# Mutations in an antibody Fv designed against Sphingomonas peptidase S24

The target was peptidase S24 from Sphingomonas, possibly a single domain of it. Its binding site spanned helices and loops that combined prolines and other nonpolar residues with arginines.

Target sequence: MKTSVAATPDQVRETLRSLAKENRVPLAPLSRMVGRPSDYLSRFVRGERGDGLKANEQDLLAKFFRVDPRLFGARQEREP

Starting Fv: VH: QVQLQESGPGLVKPSQTLSLTCSFSGFSLSTDNFVIGWIRQPSGKGLEWLAYIDSDDEKVYNPSLKSRLTISKDTSKNQVSLKITSVTAADTAVYFCARVALLAYGYWGQGTLVTVSS VL: DIQMTQSTSSLSASVGDRVTITCRASQRIIRFLAWYQQKPGKAVKLLIYYASLLRSGVPSRFSGSGSGTDYTLTISSLQQEDFATYFCQQTLDVSFTFGQGTKLEIK

Co-folded model of the target and the binder:
């Protein structure tokens, strides 16, 4: 059963924080992976931006961590 | 398919400004996230990173060359450019542009040779 | 600045050989390490990212390993098309430093 409600920005922040900690991965190289300045994801996790991650950012992070992109705020599972 | 193609002058005289352009297909600078870098390789030598620019227009330069380098983007033309001022024979190299993917430079152009000669 | 050292500048081998190329970082890079293949007149190819993850489309005879400061690229059974120059690169910080390269030549 799919939900119609996406993860909130705060839920996404906690997901990213937890996955980065569990995998022992710094956020700076991941920021560059998604095409943003090195401090982008650390600023996001600290709540220094109010909006969520963009669709392509959700997908790239989900692919890196091998998780469902809905954990990063996608509304539904994306098709190829 | 993501593709990059470098374009440059081939031959440049000492003291002139070297201008390079990277053109893209398979993605858009106006709608997609990106980090685009320039790398050069003198004949028989290793790879030297020069600069990158990202989708937020943040620019990072190799500190040893910073005073001579300018990187810029033109999203309407889907191009990134690099200028190197006051060139010498030491700037003779193959110049590559590349796009970050998978935590690394995942897509490279084929390179363009620039020779600095009197 | 993170320095990357490939101590072997060239290596001779025959088709079918197992080849190992090494790369050392001046500090721990926590597996943020890439391997590239370069042939004259061709675009550089990313082979391995995050120390050991194989790029889609790269033959399975290529593998990467290592941790901390010491990393390796291994070709399990060398093919004619594998004669090229191989570079490592740290991808941890913004300087994206490359190793000097290791040229793999036909014996």
């Amino acid at each position: 059963m799919k939900t119609s409600v996406a993860a909130t920005p705060d839920q996404v922040r906690e997901t990213l924080r937890s996955l980065a900690k569990e995998n022992r991965v710094p956020l700076a190289p991941l920021s560059r992976m998604v095409g943003r300045p090195s401090d982008y994801l650390s600023r996001f996790v600290r709540g220094e931006r109010g909006d969520g991650l963009k669709a392509n950012e959700q997908d790239l992070l989900a692919k890196f961590f091998r998780v469902d992109p809905r954990l990063f705020g996608a509304r539904q599972e994306r098709e190829p | 398919q993501v593709q990059l193609q470098e374009s440059g002058p081939g031959l440049v005289k000492p003291s002139q400004t070297l201008s390079l352009t990277c053109s893209f297909s398979g993605f858009s600078l106006s709608t997609d996230n990106f980090v685009i870098g320039w790398i050069r390789q003198p004949s028989g030598k290793g790879l030297e990173w020069l600069a990158y620019i990202d989708s937020d227009d943040e620019k990072v330069y190799n500190p040893s060359l910073k005073s001579r380098l300018t990187i810029s983007k033109d999203t309407s033309k889907n191009q990134v450019s690099l200028k190197i001022t006051s060139v010498t024979a030491a700037d003779t190299a193959v110049y590559f542009c590349a796009r970050v993917a998978l935590l690394a430079y995942g897509y490279w152009g084929q390179g363009t040779l620039v020779t600095v000669s009197s | 600045d993170i320095q990357m050292t490939q101590s072997t500048s060239s290596l001779s081998a025959s088709v079918g050989d197992r080849v190992t190329i090494t790369c050392r970082a001046s500090q721990r890079i926590i597996r943020f390490l890439a391997w590239y293949q370069q042939k004259p007149g061709k675009a550089v190819k990313l082979l391995i990212y995050y120390a050991s993850l194989l790029r889609s489309g790269v033959p399975s005879r290529f593998s990467g390993s290592g941790s901390g400061t010491d990393y390796t690229l291994t070709i399990s059974s060398l093919q004619q098309e594998d004669f090229a120059t191989y570079f490592c690169q740290q991808t941890l910080d913004v300087s994206f430093t490359f190793g000097q390269g290791t040229k793999l030549e036909i014996k």

Numbering is sequential along each chain, with binder residues marked heavy or light. All structures and binding effects were computed, and experiments would be needed to confirm them. Each variant was built on the incumbent, the best design up to that point, and compared with it.

## Heavy Val100Ile

Heavy Val100, in CDR-H3, only grazed target Arg32. With the starting design as the baseline, Val100Ile raised predicted affinity. Isoleucine rested against Arg32, suggesting that its extra carbon filled a small gap. The variant became the incumbent.

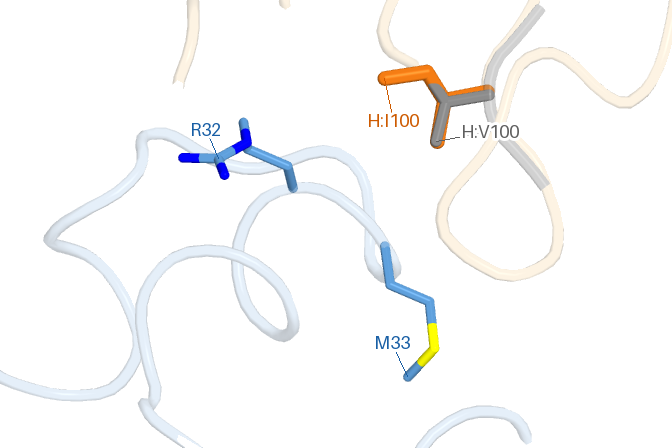
Heavy Val100Ile is shown with the old side chain gray, the new one orange, and target Arg32 and Met33 blue. Dashes in these pictures mark polar contacts in a single prediction; the text goes by what most predictions agree on, which may be fewer bonds.

## Heavy Ser55Arg and light Leu92Arg

Heavy Ser55 (CDR-H2) hydrogen-bonded to the backbone of target Gly35, and the backbone of light Leu92 (CDR-L3) bonded to target Arg32. The binder with both arginines was predicted to underperform the incumbent by a wide margin. It could not be placed reliably on the target. Bulky cations may have suited this arginine-bearing surface poorly, but their effects were not separated.

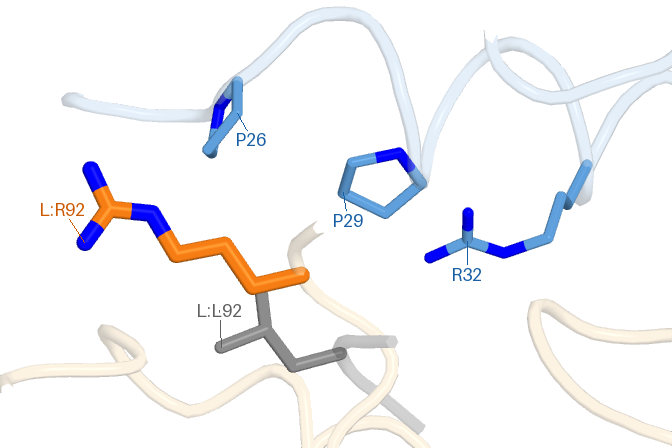
Light Leu92Arg is shown with target Pro26, Pro29 and Arg32.

## Light Ile30Ser

Light Ile30, in CDR-L1, lay against target Pro26. Due to Ile30Ser, the modelled interaction was severely undermined. No trustworthy pose emerged, so it could only be inferred that serine was too small to maintain the proline contact.

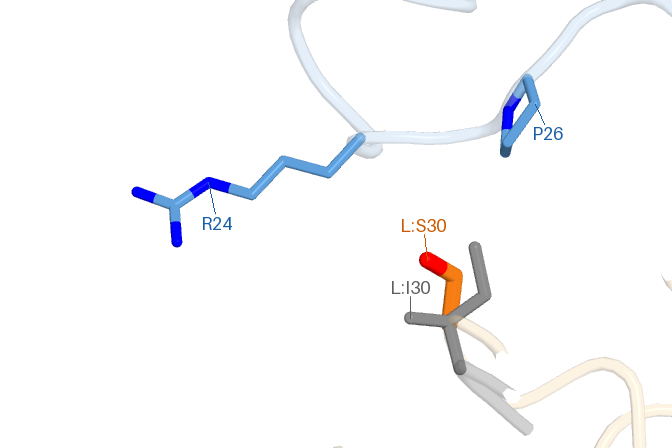
Light Ile30Ser is shown with target Arg24 and Pro26.

## Light Phe32Ile and light Asp93Ser

Light Phe32 (CDR-L1) covered target Val25, Pro26 and Pro29, while light Asp93 (CDR-L3) brushed target Arg32. With Phe32Ile and Asp93Ser, the binder was expected to bind more tightly, and both were carried forward.

Light Ile32 retained both prolines, and light Ser93 stayed peripheral. Light Tyr49 gained contact with target Phe64, while light Tyr50 met target Val25 and hydrogen-bonded to the backbone of target Asn23. The smaller isoleucine may have let these tyrosines approach, although this variant could not apportion the credit.

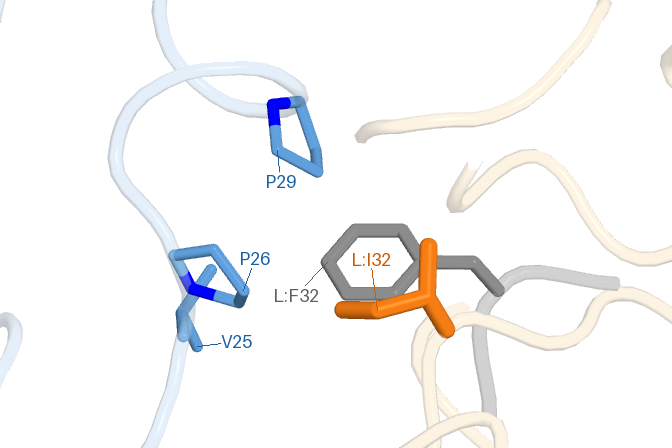
Light Phe32Ile is shown with target Val25, Pro26 and Pro29.

## Light Ile30Asp

Light Ile30 still contacted target Pro26. For Ile30Asp, the model expected binding to rise. Aspartate preserved the contact, and light Leu92 now reached Pro26 too. Aspartate is longer than serine, and its charge may have complemented nearby target Arg24, though no salt bridge was seen. This variant became the incumbent.

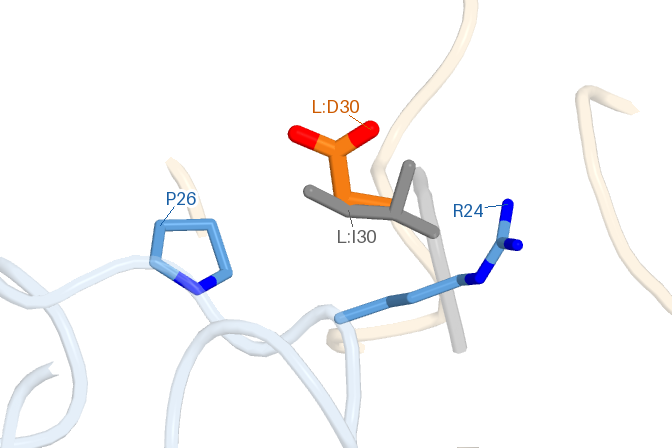
Light Ile30Asp is shown with target Arg24 and Pro26.

## Heavy Asn33Ala and light Ile32Val

Heavy Asn33 (CDR-H1) hydrogen-bonded to target Glu57 and the backbone of target Val34, and light Ile32 touched target Pro26 and Pro29. When both were shortened, predicted binding went down.

Valine kept both proline contacts, but alanine only skimmed the target. Heavy Tyr52 also lost its hydrogen bond to target Ser38, and heavy Asp54 left target Pro37. Losing the asparagine's hydrogen bonds was a plausible cause, though valine may have contributed.

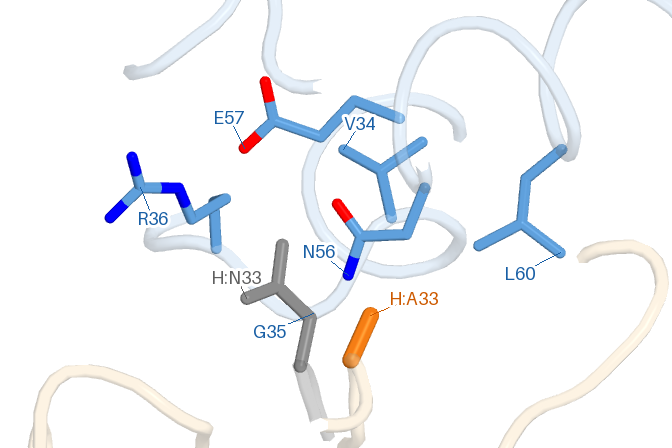
Heavy Asn33Ala is shown with target Val34, Gly35, Arg36, Asn56, Glu57 and Leu60.

## Light Tyr49Trp and light Leu92Val

Light Tyr49, a framework residue, leaned on target Phe64, while light Leu92 contacted target Pro26 and bonded through its backbone to target Arg32. Relative to the incumbent, the two mutations sharply lowered predicted affinity.

The Phe64 contact and backbone bond survived, and light Ile32 gained target Val25. However, neither light Val92 nor light Asp30 held Pro26. Uncovering that proline may have been costly, but so may the tryptophan's bulk.

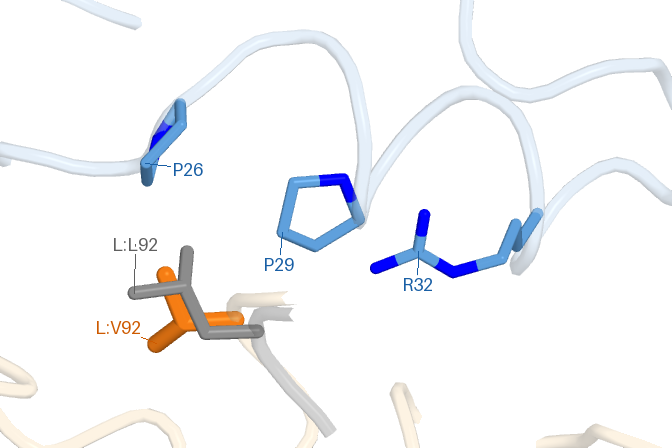
Light Leu92Val is shown with target Pro26, Pro29 and Arg32.

## Light Thr91Asp

Light Thr91, in CDR-L3, hydrogen-bonded through its backbone to target Arg32. The binder with Thr91Asp was predicted to underperform the incumbent. Aspartate kept that bond and added a salt bridge to Arg32, but light Asp30 lost target Pro26. The new ion pair perhaps failed to repay that loss and the cost of stripping water from a carboxylate.

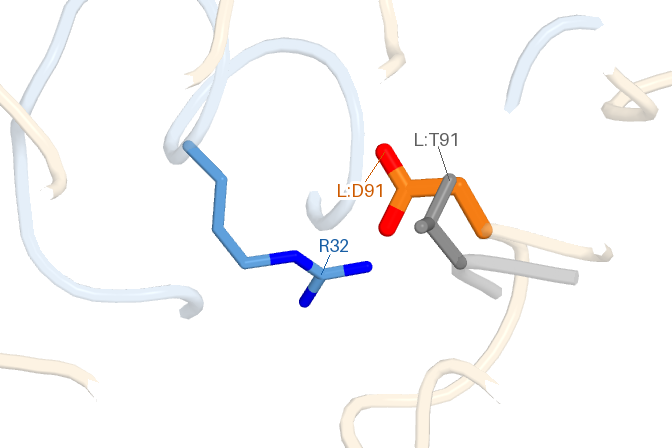
Light Thr91Asp is shown with target Arg32.

## Heavy Leu102Phe and light Phe96Leu

Heavy Leu102 (CDR-H3) made marginal contact with target Met33, and light Phe96 (CDR-L3) pressed against target Arg32. Due to the paired mutations, the computed interaction was greatly weakened.

Heavy Phe102 only brushed target Met33 and Lys63, and light Leu96 scarcely reached Arg32. Heavy Tyr52 lost its bond to target Ser38, and light Asp30 lost target Pro26. A flat aromatic ring probably supported the arginine better than leucine did, although neither mutation was tested alone.

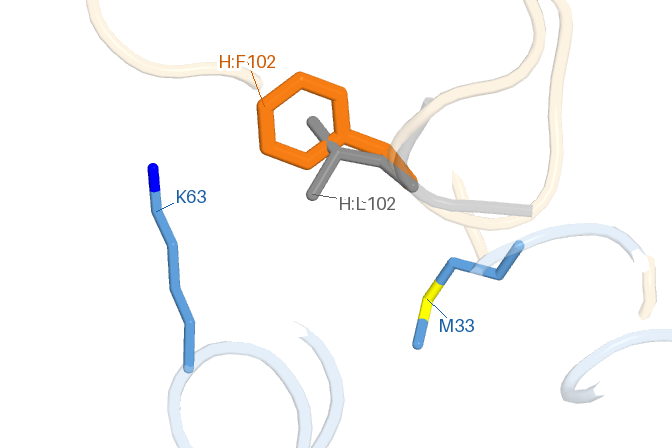
Heavy Leu102Phe is shown with target Met33 and Lys63.

## Light Ser95Pro

Light Ser95, in CDR-L3, had no persistent contact with the target. With Ser95Pro, the binder was expected to bind about as tightly. Proline also stayed clear of the target, and the loop apparently tolerated its rigidity. The mutation was not kept.

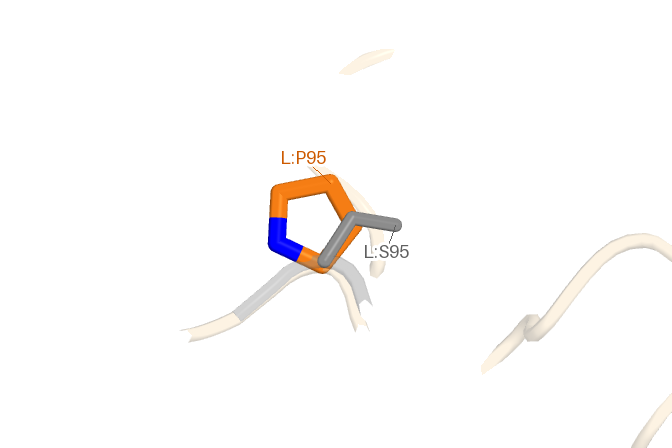
Light Ser95Pro is shown, with no target residue close enough to draw.

## Light Leu92Arg

Light Leu92 engaged target Pro26 and, through its backbone, target Arg32. For Leu92Arg alone, the model expected binding to fall. Both contacts persisted and so did not explain the decline, though repulsion from Arg32 was possible. The drop was smaller than when heavy Ser55Arg accompanied it, albeit on a different incumbent.

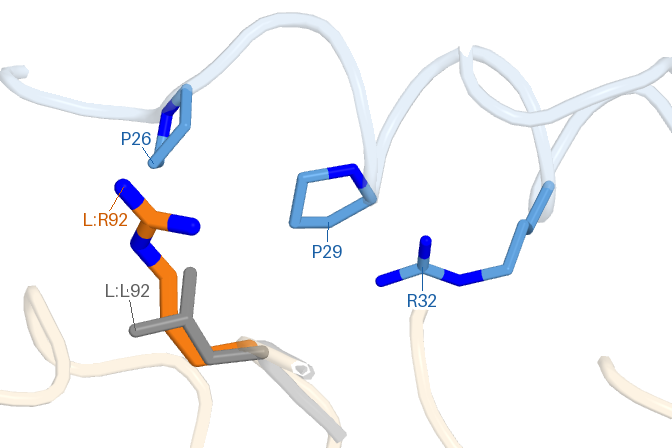
Light Leu92Arg is shown with target Pro26, Pro29 and Arg32.

## Heavy Asp54Thr

Heavy Asp54, in CDR-H2, sat against target Pro37. When it became threonine, predicted binding went down steeply. Threonine gave up Pro37 and merely grazed target Gly35. Its branched shape or missing charge may have fitted this target loop poorly.

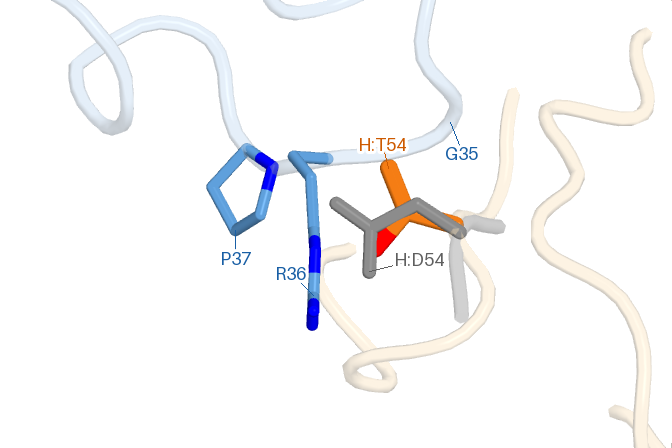
Heavy Asp54Thr is shown with target Gly35, Arg36 and Pro37.

## Light Phe96Arg

Light Phe96 lay alongside target Arg32. Against the incumbent baseline, Phe96Arg greatly lowered predicted affinity. The complex could not be modelled with confidence. Replacing an aromatic partner of Arg32 with another positive charge probably exchanged attraction for repulsion.

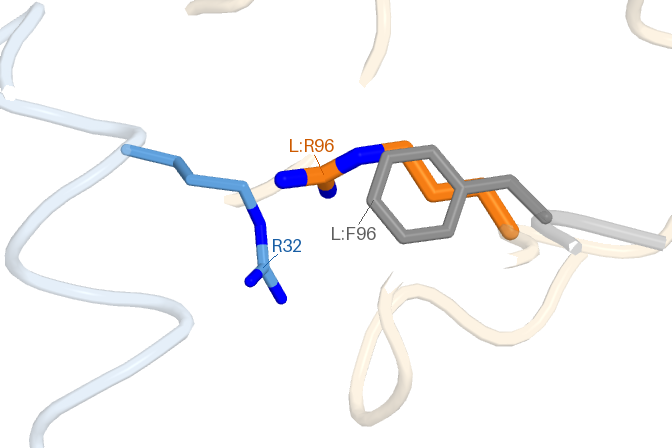
Light Phe96Arg, laid onto the earlier design's pose, is shown with target Arg32.

## Heavy Phe34Tyr and heavy Asp54Thr

Heavy Phe34 (CDR-H1) lightly touched target Gly35, and heavy Asp54 contacted target Pro37. The binder with both mutations was predicted to fall far short of the incumbent.

Tyrosine remained marginal, and threonine settled on Gly35 instead of Pro37. The heavy chain gained contacts with target Met33, Asn56 and Lys63, but heavy Val35 and Tyr52 both lost target Arg32, and the valine also lost Gly35. Since Asp54Thr had been very costly alone, it probably drove this result too.

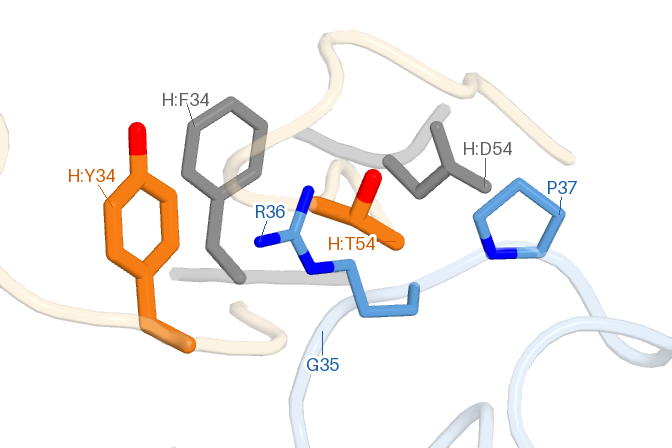
Heavy Asp54Thr and Phe34Tyr are shown with target Gly35, Arg36 and Pro37.

## Light Ser93Asp

Light Ser93 had only slight contact with target Arg32, and Ser93Asp restored the starting residue. Due to this reversion, the modelled interaction was undermined. Aspartate stayed equally peripheral, while heavy Tyr52 lost its bond to target Ser38. The local contacts offered no explanation, but the result suggested that serine had contributed to the earlier paired gain.

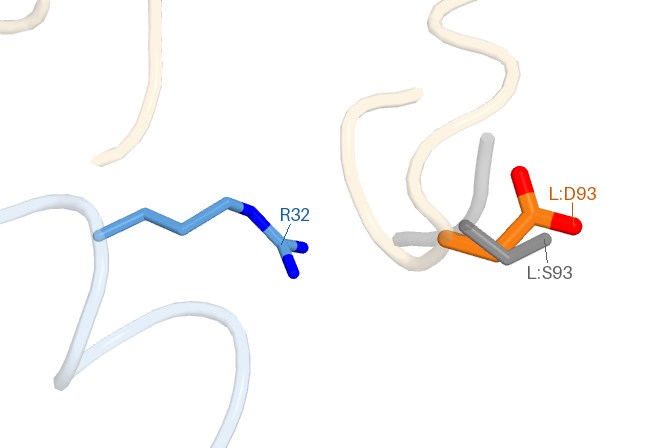
Light Ser93Asp is shown with target Arg32.

## The final design and what the target favored

The best design carried heavy Val100Ile and light Ile30Asp, Phe32Ile and Asp93Ser. It was predicted to bind far better than the start, through a confidently modelled interface.

Final Fv: VH: QVQLQESGPGLVKPSQTLSLTCSFSGFSLSTDNFVIGWIRQPSGKGLEWLAYIDSDDEKVYNPSLKSRLTISKDTSKNQVSLKITSVTAADTAVYFCARIALLAYGYWGQGTLVTVSS VL: DIQMTQSTSSLSASVGDRVTITCRASQRIDRILAWYQQKPGKAVKLLIYYASLLRSGVPSRFSGSGSGTDYTLTISSLQQEDFATYFCQQTLSVSFTFGQGTKLEIK

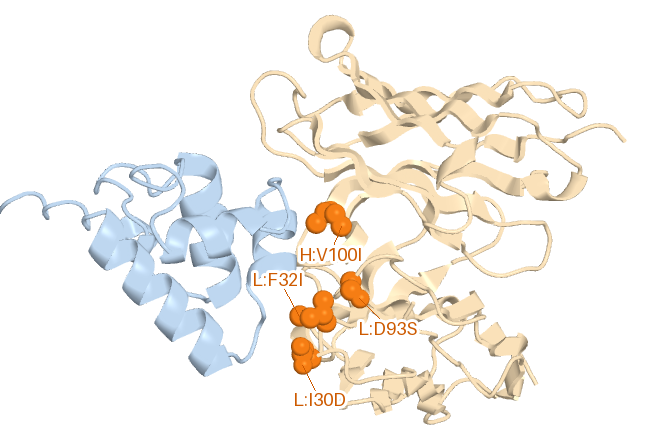
The final complex is shown with the target pale blue, the binder pale orange, and side chains that differ from the start as orange spheres.

The predictions favored surrounding target Arg32 with uncharged side chains: aromatic light Phe96 and heavy Tyr52, and aliphatic heavy Val35 and Ile100, supported by backbone bonds from light Thr91 and Leu92. Around target Pro26 and Pro29, they favored aspartate at light 30 and medium-sized aliphatic residues at light 32 and 92. Heavy Leu103 and light Tyr49 and Tyr50 covered the adjoining nonpolar surface.

Along target Val34 to Pro37, the preferred partners were short polar side chains: heavy Asn33 and Ser55 for hydrogen bonds, heavy Asp54 against the proline, and heavy Asp56, never varied, for a salt bridge to target Arg36.

The predictions argued against arginine at light 92 or 96, aspartate at light 91 or 93, serine at light 30 and threonine at heavy 54. Variants that loosened the hold on target Pro26 or Pro37 fared worse, even when they gained contacts elsewhere.